Mutating a minibinder against a Xanthomonas DUF4276 family protein

The target is a DUF4276 family protein from Xanthomonas: MKIRFVLTGEGASDLNLVDHIETLLVNAGFSEVSGTPFDPSRLPFHVGHSVKEKLLAVRDLYPSADVIFVHRDADSKGLKARRQEIQDACVGIFDPEAVIPVVPVKMLETWLLVDMTAISRVAGKASYGEIGCVPAIKALENVVDSKRLLLDALCECSELQGIKLKKFKNLFGKMRARLVSAIDAEGPICQLPSYAQFKADVNSLYRKRSLKEG

The starting binder is: GVTREMLKDYSDDPEYVESLYNKGTKAFEELIALFEKMKKLDLDDPEDKKRFKELLEDALANYQTLILKVPGAEELEEVKEFIAAVAEASKR

Modelled complex:
Amino acid sequence: MKIRFVLTGEGASDLNLVDHIETLLVNAGFSEVSGTPFDPSRLPFHVGHSVKEKLLAVRDLYPSADVIFVHRDADSKGLKARRQEIQDACVGIFDPEAVIPVVPVKMLETWLLVDMTAISRVAGKASYGEIGCVPAIKALENVVDSKRLLLDALCECSELQGIKLKKFKNLFGKMRARLVSAIDAEGPICQLPSYAQFKADVNSLYRKRSLKEG
Amino acid sequence: GVTREMLKDYSDDPEYVESLYNKGTKAFEELIALFEKMKKLDLDDPEDKKRFKELLEDALANYQTLILKVPGAEELEEVKEFIAAVAEASKR
């Protein structure tokens, strides 16, 4: 069964999730998967920042898309409220089954903090070991500023100081993108409730489309 | 052409990057040709409109993926020309 999807989000740095979503869809059972990142900031005309405005643009520009993944960090509002916000935005634009929320709690960096081996490798110290500043996985969805914590974890692993550490911090965007591309769908990330929900939604999509085709 | 400098800068997967560029550029070239046909014939053919949307989607998909994978790819001549063509069309 073939599927074409579009991923849109809050900023360009999140669109590297397109590769991970392709992996999840293949693992769910789709035989051919084609994913497209949609960055409205690269268009020569304005697209508003709301989910509804992005969905309208996707409908106009990507008519062959079967499914739209919408990334929004949960922030202080939480998983349920953000999922509902995305579902409300698709009314009159798409079938609700065609729009899948991607809502990390409390932000995408929380999903990256589960894999200490990946963090230490990206920081250039693959044999670093346990990262002291990272709390237990059960506490990760309670962290208020996971972006700052991820930077702190990378900095700890780097073992750099002074001017070298300052230059290292400028690479945060590249290191974050590598960590997004390195997400292990079968790894400790599955212990995070927000990711477990996202993975369940992807598997449910396959089952629903199999019934309609079958 | 311009892809030489891109391939030197993107050493991890140069074949994939070149494929994105070639597919986007092919779709854009076909889009231009179709637009010129539609303008000359002054016809509102539903098949031509459908094909136009398909080519636009293909060019966008490949070029947006290229820009994600290769920072600075938006400065390639064909990508700039495509963006300018979309900007001009949206004003009308």

Every structure and every effect on binding described here is a computational prediction, not a measurement.

How does p.Ile32Met + p.Ile67Val change the starting binder's affinity for the target? It is predicted to raise it. On binder helix 2, Ile67 only grazes target Arg42, whereas the shorter valine settles against it. Position 32, on helix 1, makes no lasting target contact before or after. Either mutation could be responsible, and both are carried forward in the current lead, the design on which each new mutant is built.

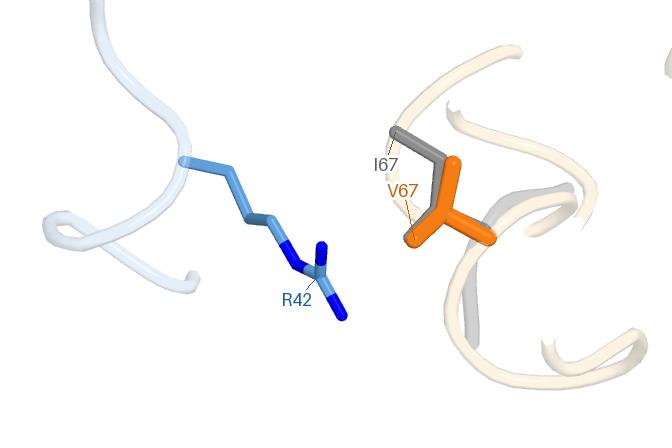
The binder's p.Ile67Val beside target Arg42, with the old side chain gray, the new one orange and the target blue. Throughout, dashed lines are the polar contacts of just the one model drawn; some don't hold up in repeat predictions, and the text doesn't count them.

Is p.Glu57Ser + p.Leu68Gln a good or bad idea for binding? A bad one: predicted binding drops sharply. Both sites lie on helix 2. Binder Glu57 rests against target Tyr62, Pro63 and Ser64, hydrogen-bonding to that serine's backbone and side chain, while binder Leu68 nestles against target Leu15, Asn16 and Pro37. Serine is probably too short for the first role and glutamine too polar for the second, but the mutant cannot be placed reliably on the target.

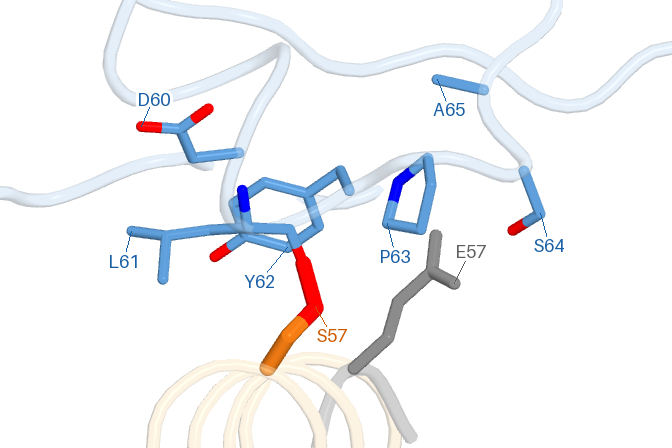
The p.Glu57Ser site, with target Tyr62, Pro63 and Ser64.

Does p.Phe35Tyr + p.Leu68Asn retain less affinity than the current lead? Yes, far less is predicted, and no dependable complex emerges. Binder Phe35, on helix 1, has no stable target contact, so suspicion falls on putting a polar amide where Leu68 covers a largely nonpolar patch. An effect of tyrosine on the binder's fold remains possible.

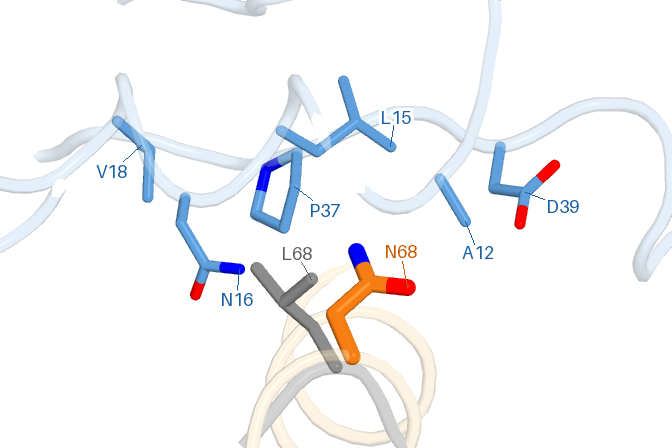
The p.Leu68Asn site, overlaid on the earlier pose near target Leu15, Asn16 and Pro37.

Suppose a binder must at least match the current lead. Does p.Glu57Leu + p.Ala61Leu clear that bar? No, it is predicted to fall far short, with its position on the target unresolved. Leucine's side chain cannot reproduce the hydrogen bonds to target Ser64. One helical turn along, binder Ala61 touches target Thr36, where a bulkier residue may not fit.

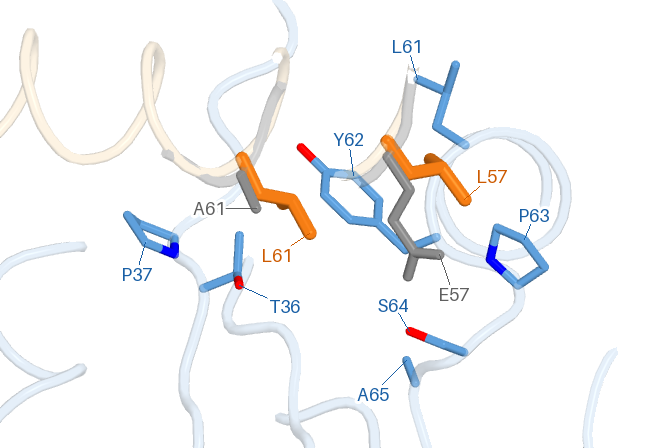
The p.Glu57Leu + p.Ala61Leu sites, overlaid on the earlier pose near target Thr36, Tyr62 and Ser64.

Is p.Gln64Lys + p.Ser90Leu a stronger binder than the current lead? No, it is modelled as much weaker. Binder Gln64, on helix 2, lies against target Phe38 and Asp39 and hydrogen-bonds to the latter's backbone, while Ser90, on binder helix 3, touches target Phe45. Lysine near an aspartate and leucine near an aromatic ring both sound plausible, yet the mutant finds no convincing placement, and the contacts do not reveal why.

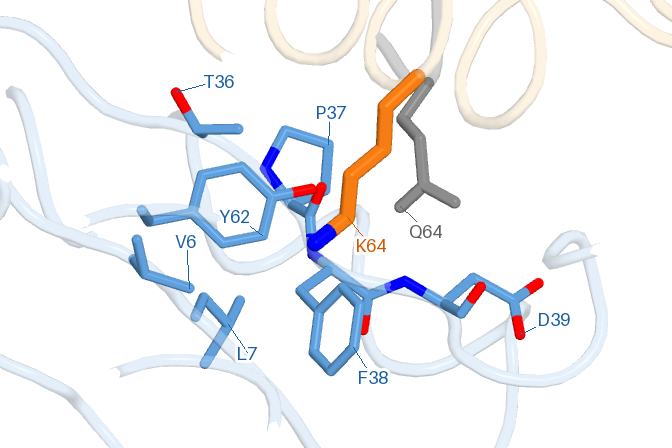
The p.Gln64Lys site, overlaid on the earlier pose near target Pro37, Phe38 and Asp39.

How does p.Glu57Asp + p.Leu60Lys change affinity? It is expected to lower it greatly. Aspartate keeps the charge but is one carbon shorter, perhaps too short to reach target Ser64. Binder Leu60, on helix 2, sits against target Leu61 and Tyr62, hydrophobic neighbors that probably suit lysine poorly. The new contacts are too uncertain to separate these explanations.

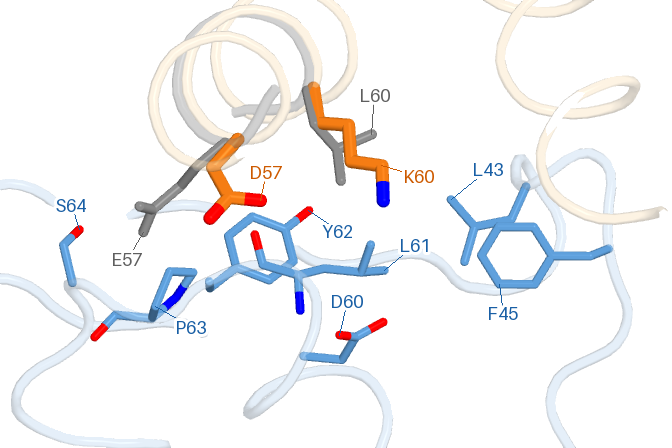
The p.Glu57Asp + p.Leu60Lys sites, overlaid on the earlier pose near target Leu61, Tyr62 and Ser64.

What about p.Ala61Leu + p.Leu68Arg: good idea or bad? Bad, since computed binding falls steeply and no clear docking remains. Leucine may again crowd target Thr36, while arginine brings a long, charged side chain to the spot where binder Leu68 meets target Leu15 and Pro37.

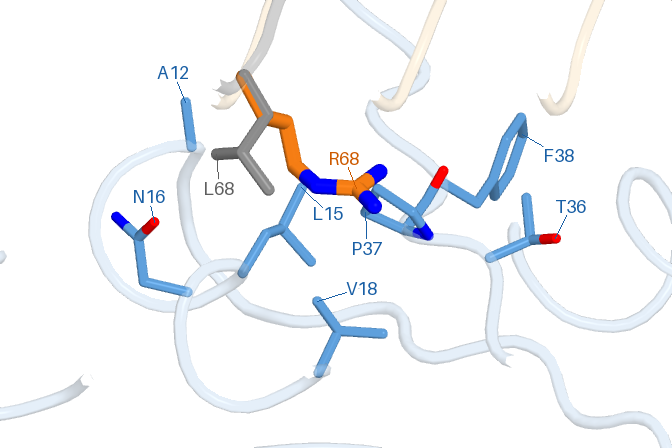
The p.Leu68Arg site, overlaid on the earlier pose near target Leu15, Asn16 and Pro37.

Does p.Ala61Ser + p.Val67Ile retain less affinity than the current lead? No, predicted affinity is about the same, so the lead stays unchanged. Serine touches target Thr36 as alanine does, suggesting that a small side chain is tolerated here. The restored isoleucine keeps valine's contact with target Arg42, and binder Glu74 now leans on that arginine too. Valine therefore seems dispensable at 67, although the two mutations could be offsetting each other.

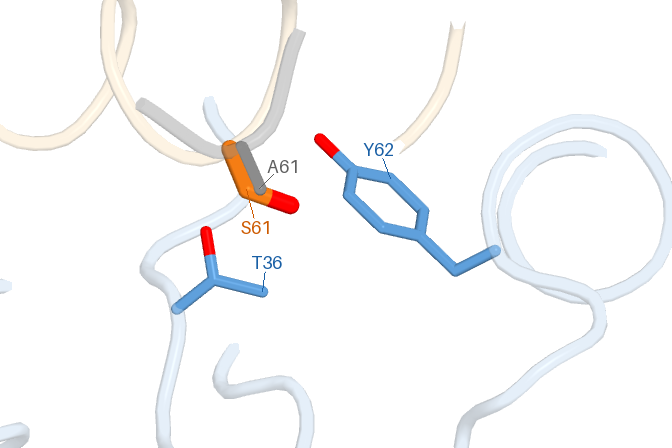
The p.Ala61Ser site, with target Thr36 and Tyr62.

Does p.Glu57Thr + p.Glu74Gln meet the standard set by the current lead? No, its predicted binding misses by a wide margin, and its placement is unreliable. Glu74, in a binder loop, forms a salt bridge with target Arg42 that neutral glutamine cannot make. Threonine also lacks glutamate's reach toward target Ser64, so either change could account for the result.

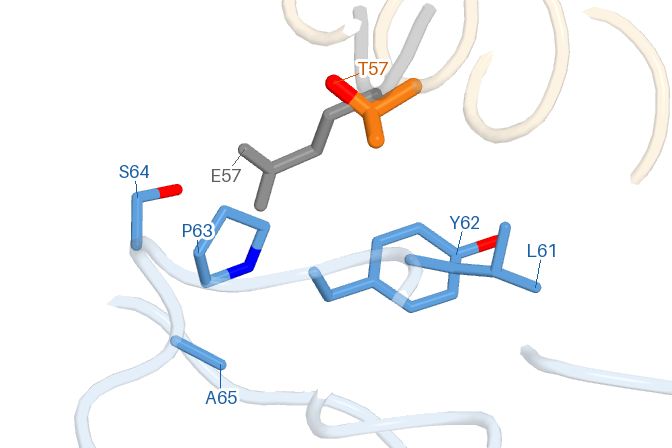
The p.Glu57Thr site, with target Tyr62, Pro63 and Ser64.

Does p.Glu57Asn + p.Ala61Gln bind more strongly than the current lead? No, far more weakly in the prediction, which yields no trustworthy arrangement. Asparagine can hydrogen-bond, but being shorter and uncharged it may serve target Ser64 poorly. Glutamine probably needs more room than target Thr36 leaves.

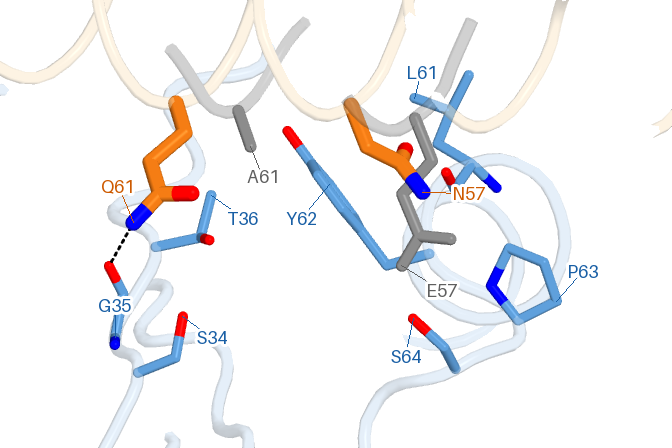
The p.Glu57Asn + p.Ala61Gln sites, with target Thr36, Tyr62 and Ser64.

What does p.Glu57His + p.Ala61Ile do to affinity? It is predicted to reduce it severely. A ring replaces the flexible acid facing target Ser64, and a branched side chain replaces the methyl group facing target Thr36. Poor fit at either site is a reasonable inference, though the new contacts cannot be established.

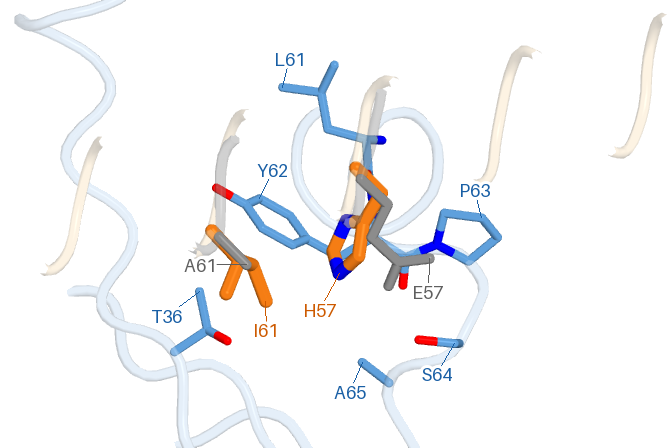
The p.Glu57His + p.Ala61Ile sites, overlaid on the earlier pose near target Thr36, Tyr62 and Ser64.

Is p.Glu57Trp + p.Gln64His a good or bad move for binding? A bad one, with a large predicted drop. Tryptophan spreads over target Arg4, Val6, Ser34, Thr36, Tyr62, Ser64 and Ala65, hydrogen-bonding to Ser34 instead of Ser64. Histidine trades the bond to target Asp39 for bonds to Tyr62 and the Pro37 backbone. Binder Glu54 gains a salt bridge to target Arg4, but binder Thr65 and Val86 lose target Pro37 and Pro44, respectively. The new contacts apparently do not make up for those they displace.

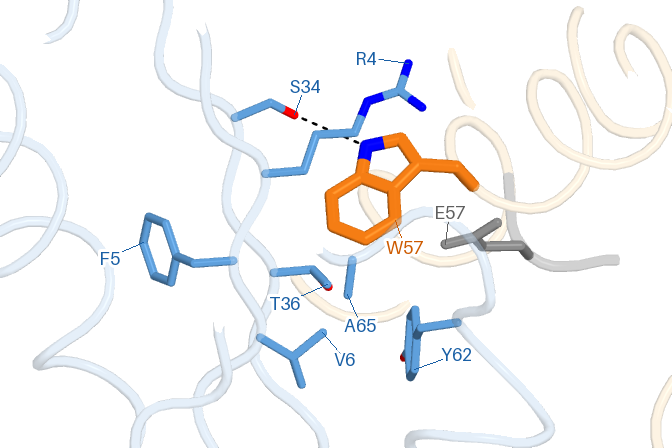
The p.Glu57Trp site, with target Arg4, Val6, Ser34, Thr36 and Tyr62.

Does p.Leu68Phe + p.Lys69Leu keep less affinity than the current lead? Yes, it is computed to keep much less, with no well-defined complex. Phenylalanine is still hydrophobic, but its ring may fit poorly against target Leu15, Asn16 and Pro37. Next door on helix 2, replacing binder Lys69 removes a salt bridge to target Asp19.

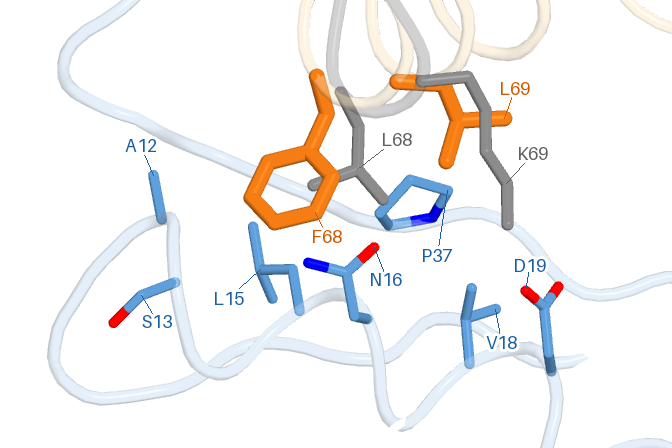
The p.Leu68Phe + p.Lys69Leu sites, overlaid on the earlier pose near target Leu15, Asn16, Asp19 and Pro37.

Is p.Glu57Lys + p.Leu68Phe at least as good as the current lead? No, predicted binding falls far below it, and the docking is again uncertain. Lysine reverses the charge and cannot accept hydrogen bonds from target Ser64. Phenylalanine may be too bulky beside target Leu15, but its effect is again entangled with a second mutation.

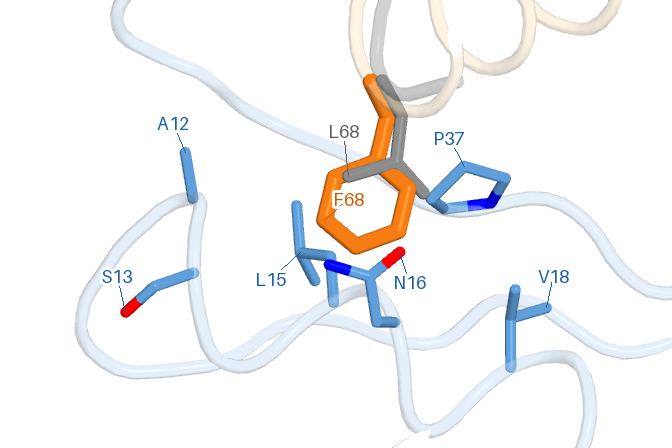
The p.Leu68Phe site, overlaid on the earlier pose near target Leu15, Asn16 and Pro37.

Is p.Ser11Val + p.Gln64Val a stronger binder than the current lead? Yes, it is predicted to be much stronger, and both mutations pass into the new lead. Binder Val64 gives up glutamine's contacts with target Phe38 and Asp39, including the hydrogen bond, and rests on the nonpolar ring of target Pro37. Binder Leu60 and Thr65 lose touch with target Leu61 and Pro37, respectively. Loop position 11 has no persistent target contact in either form, yet its neighbors Asp9 and Tyr10 now meet target Lys174, the aspartate through a salt bridge. Val11 may help position that loop, though neither mutation is tested alone.

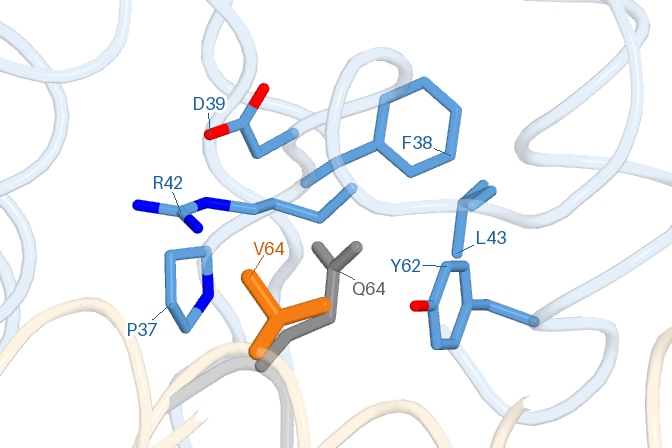
The p.Gln64Val site, with target Pro37, Phe38 and Asp39.

How does p.Glu57Val + p.Ile83Leu change affinity relative to this lead? It lowers predicted affinity greatly. Valine touches target Leu61 and Tyr62 but forfeits the hydrogen bonds to Ser64. On binder helix 3, leucine fails to keep the hold of Ile83 on target Pro44. Salt bridges from binder Lys53 to target Asp60 and binder Asp58 to target Arg4 disappear, and binder Leu60 leaves target Tyr62. Binder Tyr63 and Val64 gain contacts with target Arg42, suggesting a shifted interface.

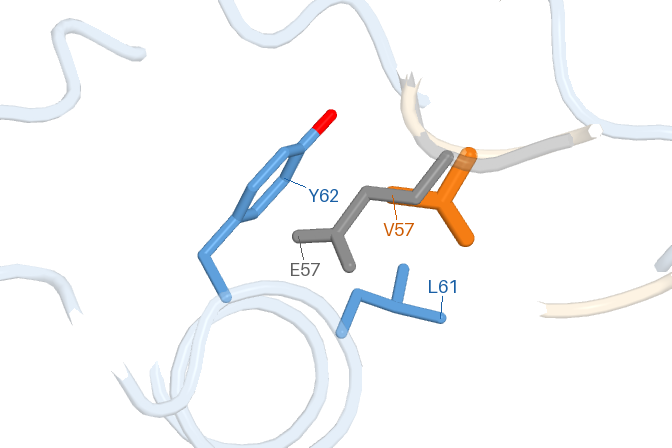
The p.Glu57Val site near target Leu61 and Tyr62, with the earlier binder overlaid on the new pose.

Is p.Ser19Phe + p.Val64Gln a good or bad idea for binding? A good one: predicted affinity rises, and this mutant becomes the current lead. On binder helix 1, Ser19 has no regular partner on the target, whereas the larger phenylalanine reaches the target's Asp19. Binder Gln64 keeps valine's contact with target Pro37 and recovers Phe38, Asp39 and the backbone hydrogen bond. Binder Lys23 adds a salt bridge to target Glu22, and binder Lys69 a hydrogen bond to target Asn16. The gain could come from either mutation or both.

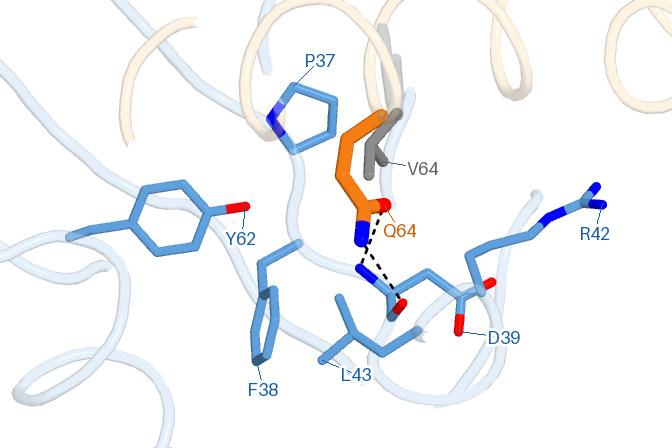
The p.Val64Gln site, with target Pro37, Phe38 and Asp39.

The best design overall carries p.Ser11Val + p.Ser19Phe + p.Ile32Met + p.Ile67Val and is predicted to bind far better than the starting binder: GVTREMLKDYVDDPEYVEFLYNKGTKAFEELMALFEKMKKLDLDDPEDKKRFKELLEDALANYQTLVLKVPGAEELEEVKEFIAAVAEASKR

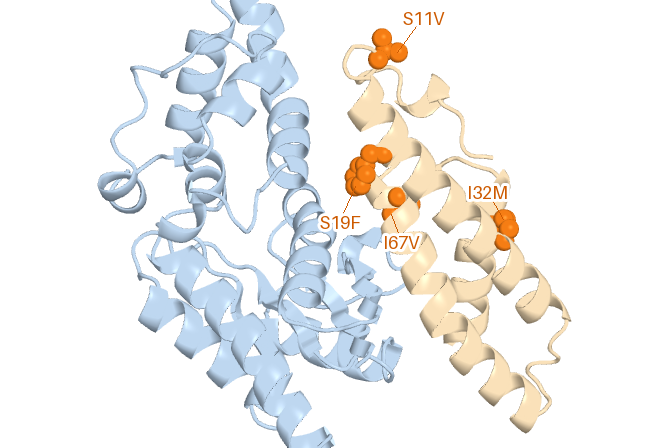
The final complex, with the target pale blue, the binder pale orange and the side chains that differ from the start as orange spheres.

Against this target, the predictions favor keeping the core of binder helix 2: glutamate at 57 to hydrogen-bond with target Ser64, leucines at 60 and 68 for the patches around target Tyr62 and Leu15, and a small residue at 61, alanine or serine, against target Thr36. Glutamine and valine both appear in improved designs at 64, and valine or isoleucine serves at 67. Around that core, they favor retaining the salt bridges from binder Lys69 and Glu74 to target Asp19 and Arg42, and the fit of helix 3, including Ile83, against target Pro44 and Phe45.

Predicted gains also accompany a wider interface, with binder Asp9 and Tyr10 reaching target Lys174, and binder Phe19 and Lys23 reaching target Asp19 and Glu22. The predictions argue against replacing binder Glu57 or Leu68, putting a bulky residue at 61, or placing lysine at 60 or 64. Because every mutant changes two residues, each preference at a single position remains an inference.